# Side-chain changes in a nanobody designed against a RelE/StbE family toxin

The starting design was a nanobody (VHH) that lay across the helices of a RelE/StbE family addiction module toxin from a Hyphomonadaceae bacterium and reached an adjoining strand. All structures and binding effects described here were computed, not measured.

Target sequence: MKILWLESAYLDLIGQIDFIATQNPNAAIGQLEVIENAVDNLSHFPEIGRPRRVASTRELIIQSSPLIVVYRYKPRKKVVQIIRVLHGKQNYPK

Starting design: QVQLVESGGGLVQAGGSLRLSCAASGSGFIIIKSGWYRQAPGKQRELVAAILALGSTFYADSVKGRFTISRDNAKNTVYLQMNSLKPGDTAVYYCNLVAIPGGTLGSYWGQGTQVTVSS

The predicted pose of the binder on its target:
């Protein structure tokens, strides 16, 4: 299963991780590792995220992180597309 | 793919300085984190210093005030300036990059460079 990061997603990741770093650099490094591992797990279990109202999209809730990964699973293409990385109280427009 | 080559290690007396370099091959990749880890014999690899995409830095408490991480984006190179070296800094130092070449997030590592600090 291939994991592809859209531009919106990696820009989100950069901004979220750097914001955490302004408060606690060690926490920022830890959160980056948590996100890396959680997203990598989608290559094996692409349906573990809960479905959202936008078709084919899911959100991955990460118990050890305030960050939520929004992704799309395309089973025929064997691809997971990472769309957004949001703070837990954020939603993106439909 | 991203390949990393470390240089600048060696033998130095306590109180001395070394500058490690890590050159990344390739182009067009987005770097999320550049960092240096170290591993002494019989110990687990530990993060020494990191610099994030927007410039925030991290230092382990054991090296804070003595080591400085920096990068040259034009050369795709990250540096670790190590001052006031102590025998406890003896380890193999590894460069690490977290990057998104071609849209795929990956963690990339160099081969390691030995730093030995004698008393």
């Amino acid at each position: 299963m291939k994991i592809l990061w859209l531009e919106s997603a990696y820009l989100d990741l950069i901004g979220q991780i750097d914001f955490i770093a302004t408060q606690n650099p060690n926490a920022a490094i830890g959160q980056l590792e948590v996100i890396e591992n959680a997203v990598d797990n989608l290559s094996h279990f692409p349906e573990i995220g809960r479905p959202r109202r936008v078709a084919s999209t899911r959100e991955l809730i990460i118990q050890s992180s305030p960050l939520i990964v929004v992704y799309r699973y395309k089973p025929r293409k064997k691809v997971v597309q990472i769309i957004r990385v949001l703070h837990g109280k954020q939603n993106y427009p439909k | 793919q991203v390949q990393l080559v470390e240089s600048g290690g060696g033998l130095v007396q306590a109180g001395g300085s070394l500058r490690l370099s890590c050159a990344a091959s390739g182009s067009g990749f987005i770097i999320i984190k550049s960092g240096w880890y170290r591993q002494a014999p019989g110990k687990q690899r530990e993060l020494v210093a990191a610099i994030l995409a927007l410039g925030s830095t991290f230092y382990a408490d054991s090296v804070k005030g003595r080591f400085t991480i920096s990068r040259d984006n034009a050369k795709n190179t990250v540096y670790l300036q190590m001052n006031s070296l102590k025998p406890g800094d003896t380890a193999v130092y590894y460069c690490n990059l977290v990057a998104i070449p071609g849209g795929t997030l990956g963690s990339y590592w160099g081969q390691g460079t030995q730093v030995t600090v004698s008393s």

Numbering runs sequentially along each chain, not by an antibody scheme. In the binder's CDR1, I30, I32 and K33 covered target Y10, L13, I14, I29 and L32. In CDR2, L52, A53 and L54 rested against target I14, I17 and D18, while F58 spanned target P25, N26 and I29, the last shared with framework L47. In CDR3, V98, I100 and L105 met target W5, Y10 and E36, and G103 formed a backbone hydrogen bond with target W5. Each mutant was built from and compared with the best design so far, called the parent.

## I32S and F58E

I32S with F58E sharply decreased predicted affinity. Serine hydrogen-bonded to target Y10 but gave up isoleucine's packing against target L13 and L32. Glutamate kept the contacts of F58, placing a charge beside nonpolar target P25 and I29. Either loss of hydrophobic character could have been costly.

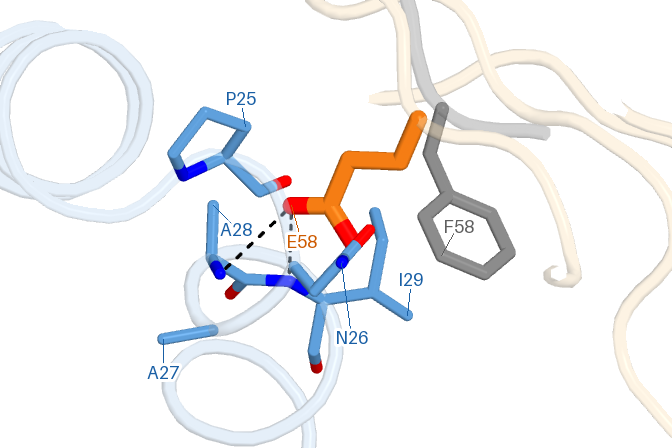
F58E beside target P25, N26 and I29, with the old side chain gray, the new one orange and target residues blue. In every panel, a dashed line is a polar contact in that particular model; the text goes by what most predictions agree on, which may be fewer bonds.

## L52R, F58S, G103Y and T104Y

This mutant was far less likely to bind, by the model, and could not be placed reliably on the target. Arginine and serine replaced hydrophobic groups that had covered target I17, P25 and I29, a plausible but unproven cause.

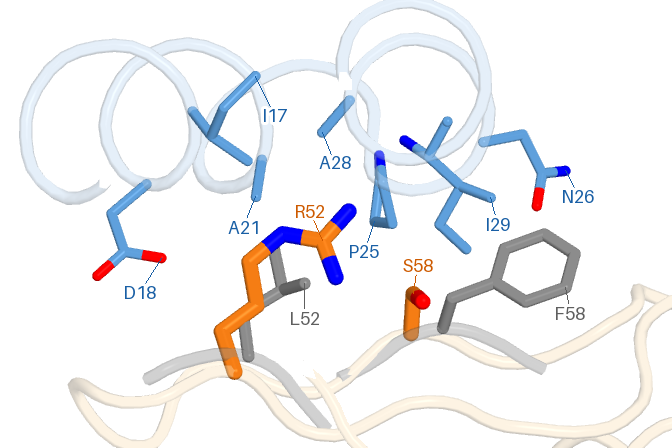
L52R and F58S near target I17, P25 and I29.

## I30Y, S56H and T57Y

These changes produced a poorer predicted binder. Histidine gained a hydrogen bond to target D18 and packed against target A21 and T22, while neither tyrosine found a new partner. Binder I32 lost contact with target I14, which may have outweighed the gain.

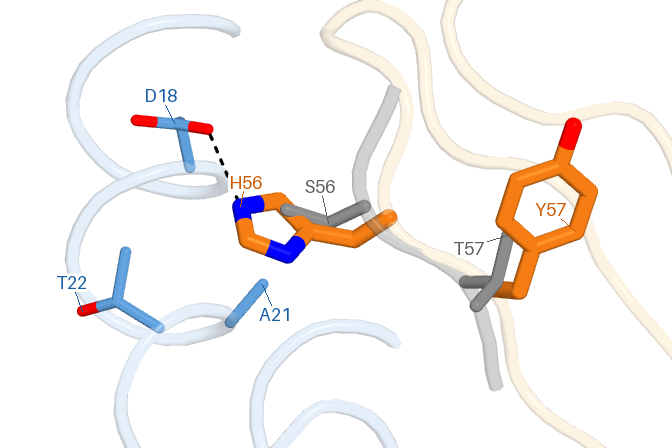
S56H and T57Y near target D18, A21 and T22.

## L52N, V98Y, G103R and S107R

Predicted affinity fell steeply with these four changes. No dependable binding geometry emerged, so the cause remained uncertain. Polar asparagine was probably a poor substitute for leucine against target I17, and arginine may have disturbed the backbone pairing of G103 with target W5.

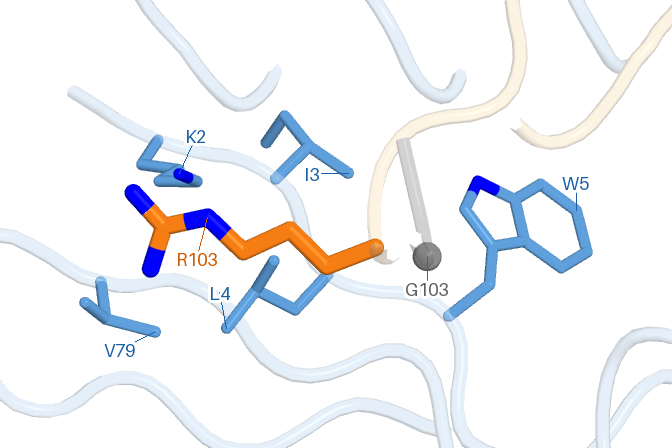
G103R, laid onto the parent's pose, near target K2, L4 and W5.

## I32M, L52W, G103K and L105F

This combination was predicted to bind much more weakly. Tryptophan reached beyond target I17 to A21, P25 and A28, but methionine lost target L32, and phenylalanine exchanged target W5 for L32. Lysine lost the backbone bond to target W5 and sat near target K2, where like charges would repel. A weakened hold on the strand was one likely contributor.

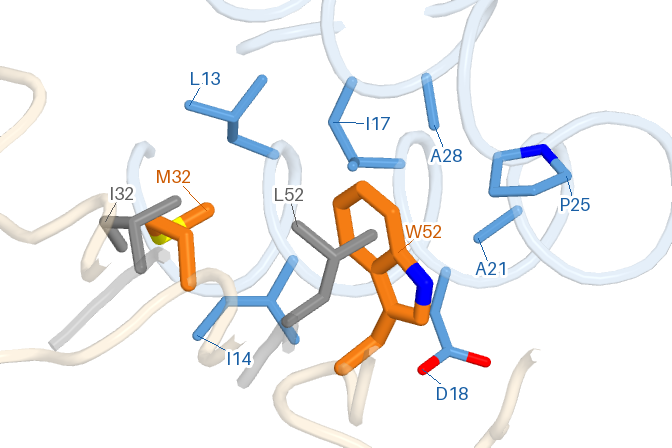
L52W and I32M among target L13, I14, I17 and A21.

## K33L, T57W and F58G

The mutant underperformed badly in silico. Leucine preserved lysine's contacts with target I29 and L32, and tryptophan only grazed target P25. Glycine removed the ring that had covered target P25, N26 and I29, probably the main cost. New hydrogen bonds elsewhere, to target D18 and I3, did not compensate.

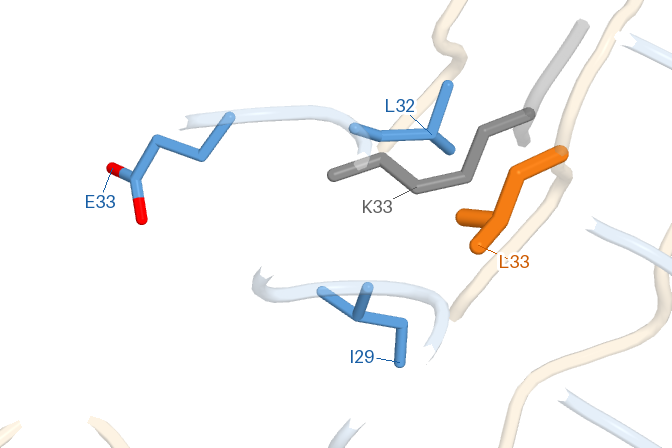
K33L beside target I29, L32 and E33.

## K33V, L52N, L54I and S56Y

These changes made a far poorer predicted binder. The model gave no trustworthy placement from which to read contacts. Both leucines lying along target I14, I17 and D18 had been altered, one to a polar residue, but no single change could be blamed.

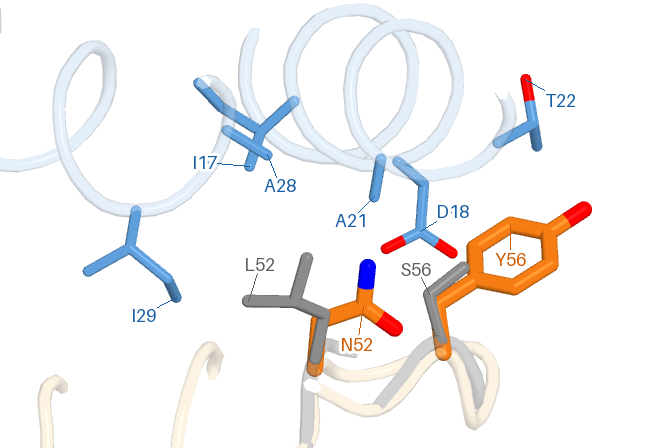
L52N and S56Y, laid onto the parent's pose, near target I17, D18 and A21.

## A50F and F58L

A50F with F58L decreased predicted affinity. The new phenylalanine reached target P25 and I29, but L58 retained only P25, and binder L47 lost target I29. The added ring seemed to displace its neighbours from a surface they already covered.

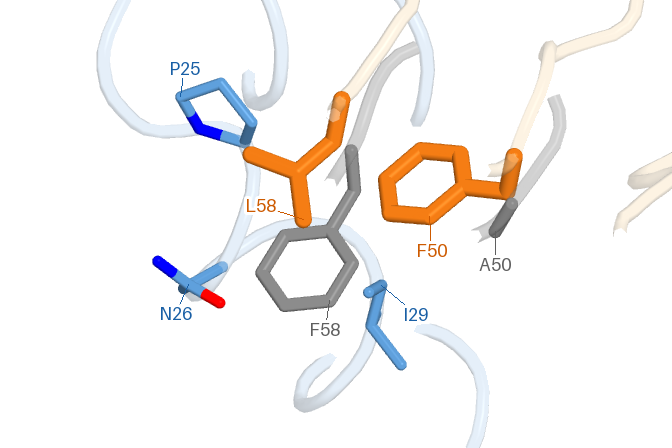
F58L and A50F beside target P25, N26 and I29.

## I32W, S56H, V98Y and G103I

By the model, this mutant was much less likely to bind, and its position on the target was unresolved. Every change added bulk. Tryptophan and tyrosine may have been too large for the space around target L32, although no reliable contacts supported that reading.

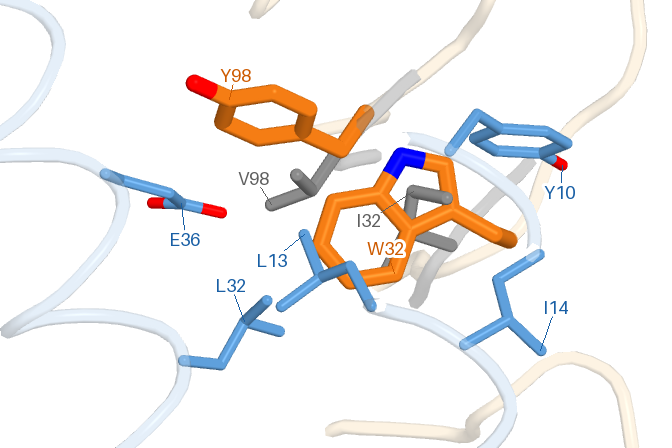
I32W and V98Y near target L13, I14, L32 and E36.

## T57I, I100E and L105F

A large decrease in predicted affinity followed these changes. Glutamate kept target Y10 but lost W5, and the backbone bond from binder G103 to W5 disappeared. Phenylalanine added target L13, while I57 stayed peripheral. A carboxylate probably suited this aromatic patch poorly.

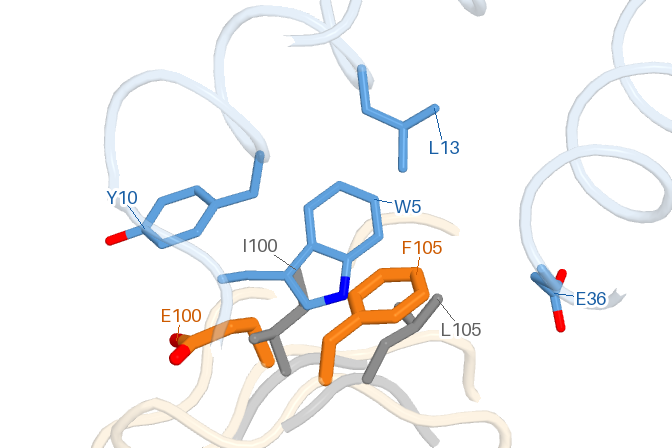
L105F and I100E beside target W5, Y10, L13 and E36.

## S56R, V98L and G102R

This mutant was predicted to bind more tightly and became the parent. Where serine had hardly reached the helix, R56 formed a salt bridge with target D18, hydrogen-bonded to its backbone and lay against target A21 and T22. Position 98 moved from acidic target E36 to L32, a more natural partner for an aliphatic group. R102 only brushed target L4, and binder K33 lost target I29. The first two changes were the likelier contributors, though neither was tested alone.

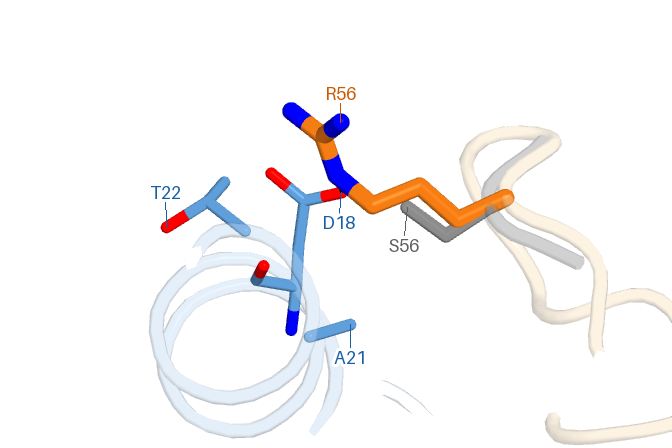
S56R beside target D18, A21 and T22.

## F58I and T104E

F58I with T104E increased predicted affinity, and both were carried forward. Isoleucine gave up polar target N26 but kept the hydrophobic pair P25 and I29. Glutamate settled against target K2, whereas threonine had only skimmed the strand. Opposite charges may have helped, although no salt bridge was seen.

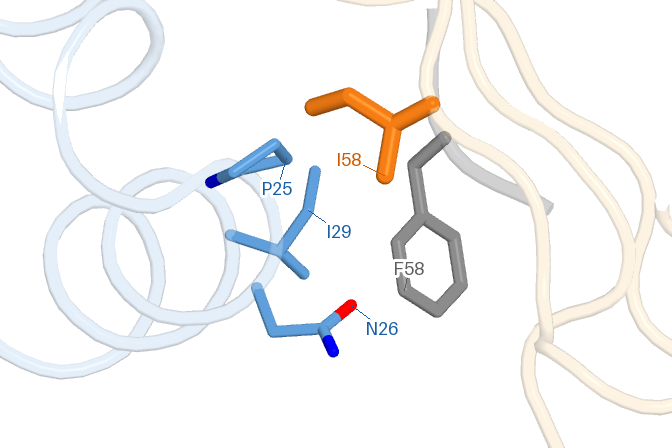
F58I beside target P25, N26 and I29.

## G28I and S107R

G28I with S107R left predicted affinity essentially unchanged, so the parent was retained. Arginine formed a salt bridge with target E36, which serine had scarcely reached, and position 28 made no stable contact. The cost of removing water from two charges may have offset their attraction.

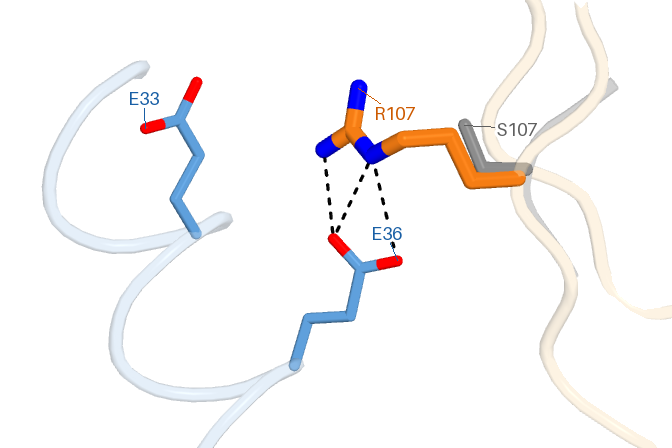
S107R near target E33 and E36.

## L52V and I58L

The L52V and I58L mutant was predicted to bind more weakly. Valine still met target I17, leucine added target N26 to P25 and I29, and binder K33 regained target I29. The contacts did not explain the decline, though a subtler loss of fit was possible.

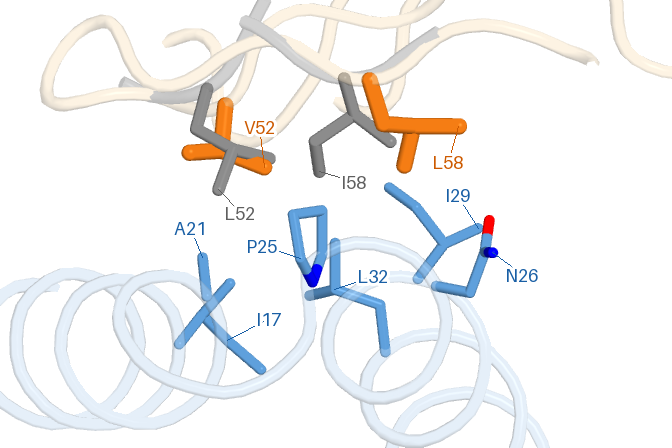
I58L and L52V near target I17, P25, N26 and I29.

## I31T, K33A, P101V and S107R

This mutant outperformed the parent in silico and replaced it. R107 again formed a salt bridge with target E36. Alanine largely withdrew from target L32, which binder I32 also lost, while binder A50 gained target I29. T31 grazed target I14, and V101 made no lasting contact. Because S107R had brought no gain alongside G28I, the other changes probably mattered, perhaps by removing lysine's charge from a hydrophobic surface.

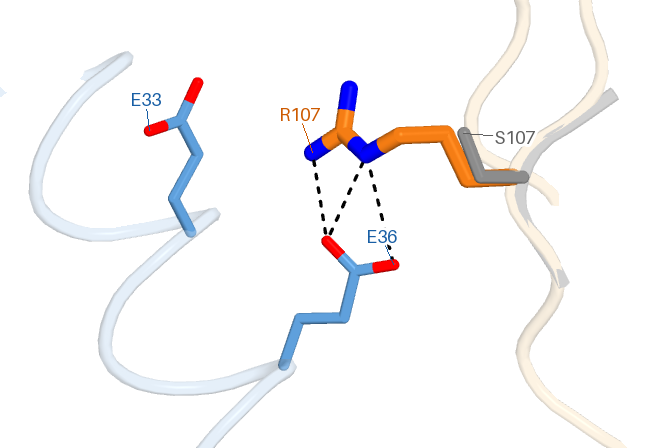
S107R beside target E33 and E36.

## G28I, I30T, A33S and G106K

Predicted binding stayed about level, and these changes were not kept. Threonine met target Y10 as isoleucine had, serine lightly touched target I29 and L32, and positions 28 and 106 remained outside the interface.

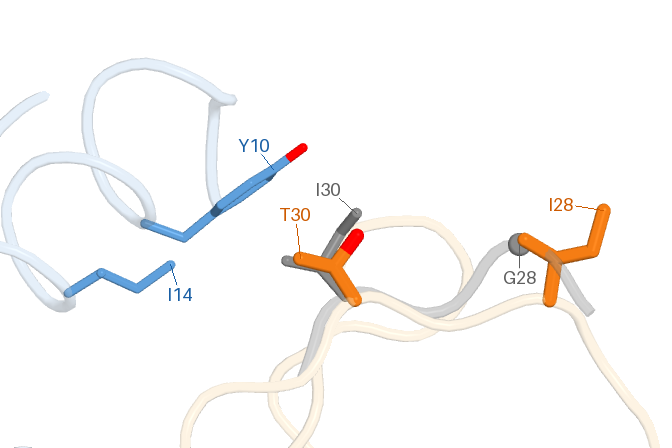
I30T and G28I with target Y10 and I14.

## S34G, R102G and G106K

The mutant performed much like the parent in silico, and the parent stood. Positions 34 and 106 had no stable contacts, and position 102 only brushed target L4 with either residue. This reversion suggested that G102R had contributed little earlier.

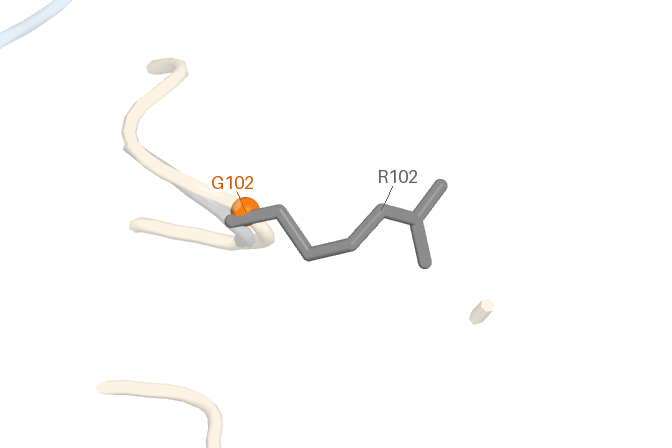
R102G, with no target residue close enough to be drawn.

## G28I, F29D, I30V and A33V

These changes made no appreciable difference to predicted affinity and were set aside. V30 kept target Y10, and positions 28 and 29 found no steady partner. V33 gained target L32 as binder A50 lost target I29, possibly an even exchange.

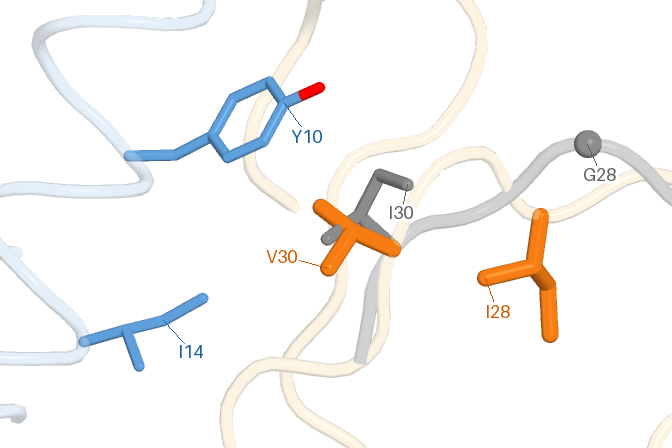
I30V and G28I with target Y10 and I14.

## The final design: I31T, K33A, S56R, F58I, V98L, P101V, G102R, T104E and S107R

The best design overall carried these nine changes. It was a far better predicted binder than the starting nanobody, with a confidently modelled interface.

Final design: QVQLVESGGGLVQAGGSLRLSCAASGSGFITIASGWYRQAPGKQRELVAAILALGRTIYADSVKGRFTISRDNAKNTVYLQMNSLKPGDTAVYYCNLLAIVRGELGRYWGQGTQVTVSS

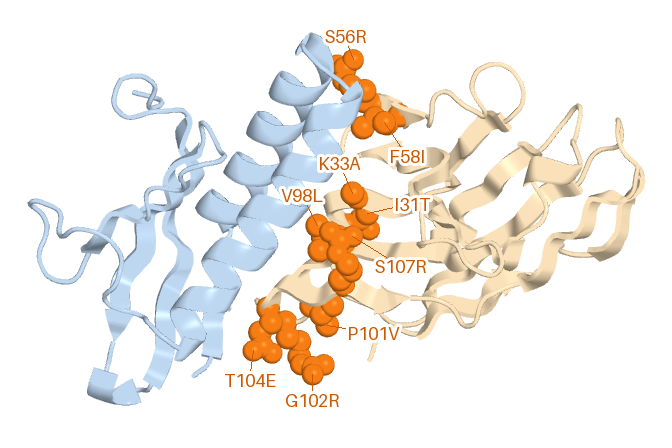
The whole final complex, with the target pale blue, the binder pale orange and side chains that differ from the start as orange spheres.

The predictions favored medium-sized aliphatic side chains across the target's hydrophobic face: binder I32 on target L13 and I14, L52 on I17, L54 on I14, I58 on P25 and I29, L98 on L32, and I100 and L105 around W5. Binder G103 paired with the target's backbone at W5, and every mutant replacing it was a much poorer predicted binder. Around this core, the favored design placed complementary charges, with binder R56 at target D18, E104 at K2 and, with less evidence of benefit, R107 at E36. Small residues sufficed at binder position 33, and positions 28, 102 and 106 tolerated change.

The predictions disfavored mutants with polar or charged groups at binder positions 32, 52, 58 or 100, large rings at 32, 50, 52, 98 or 105, or no side chain at 58. Because changes always came in groups, these preferences remained inferences about individual positions.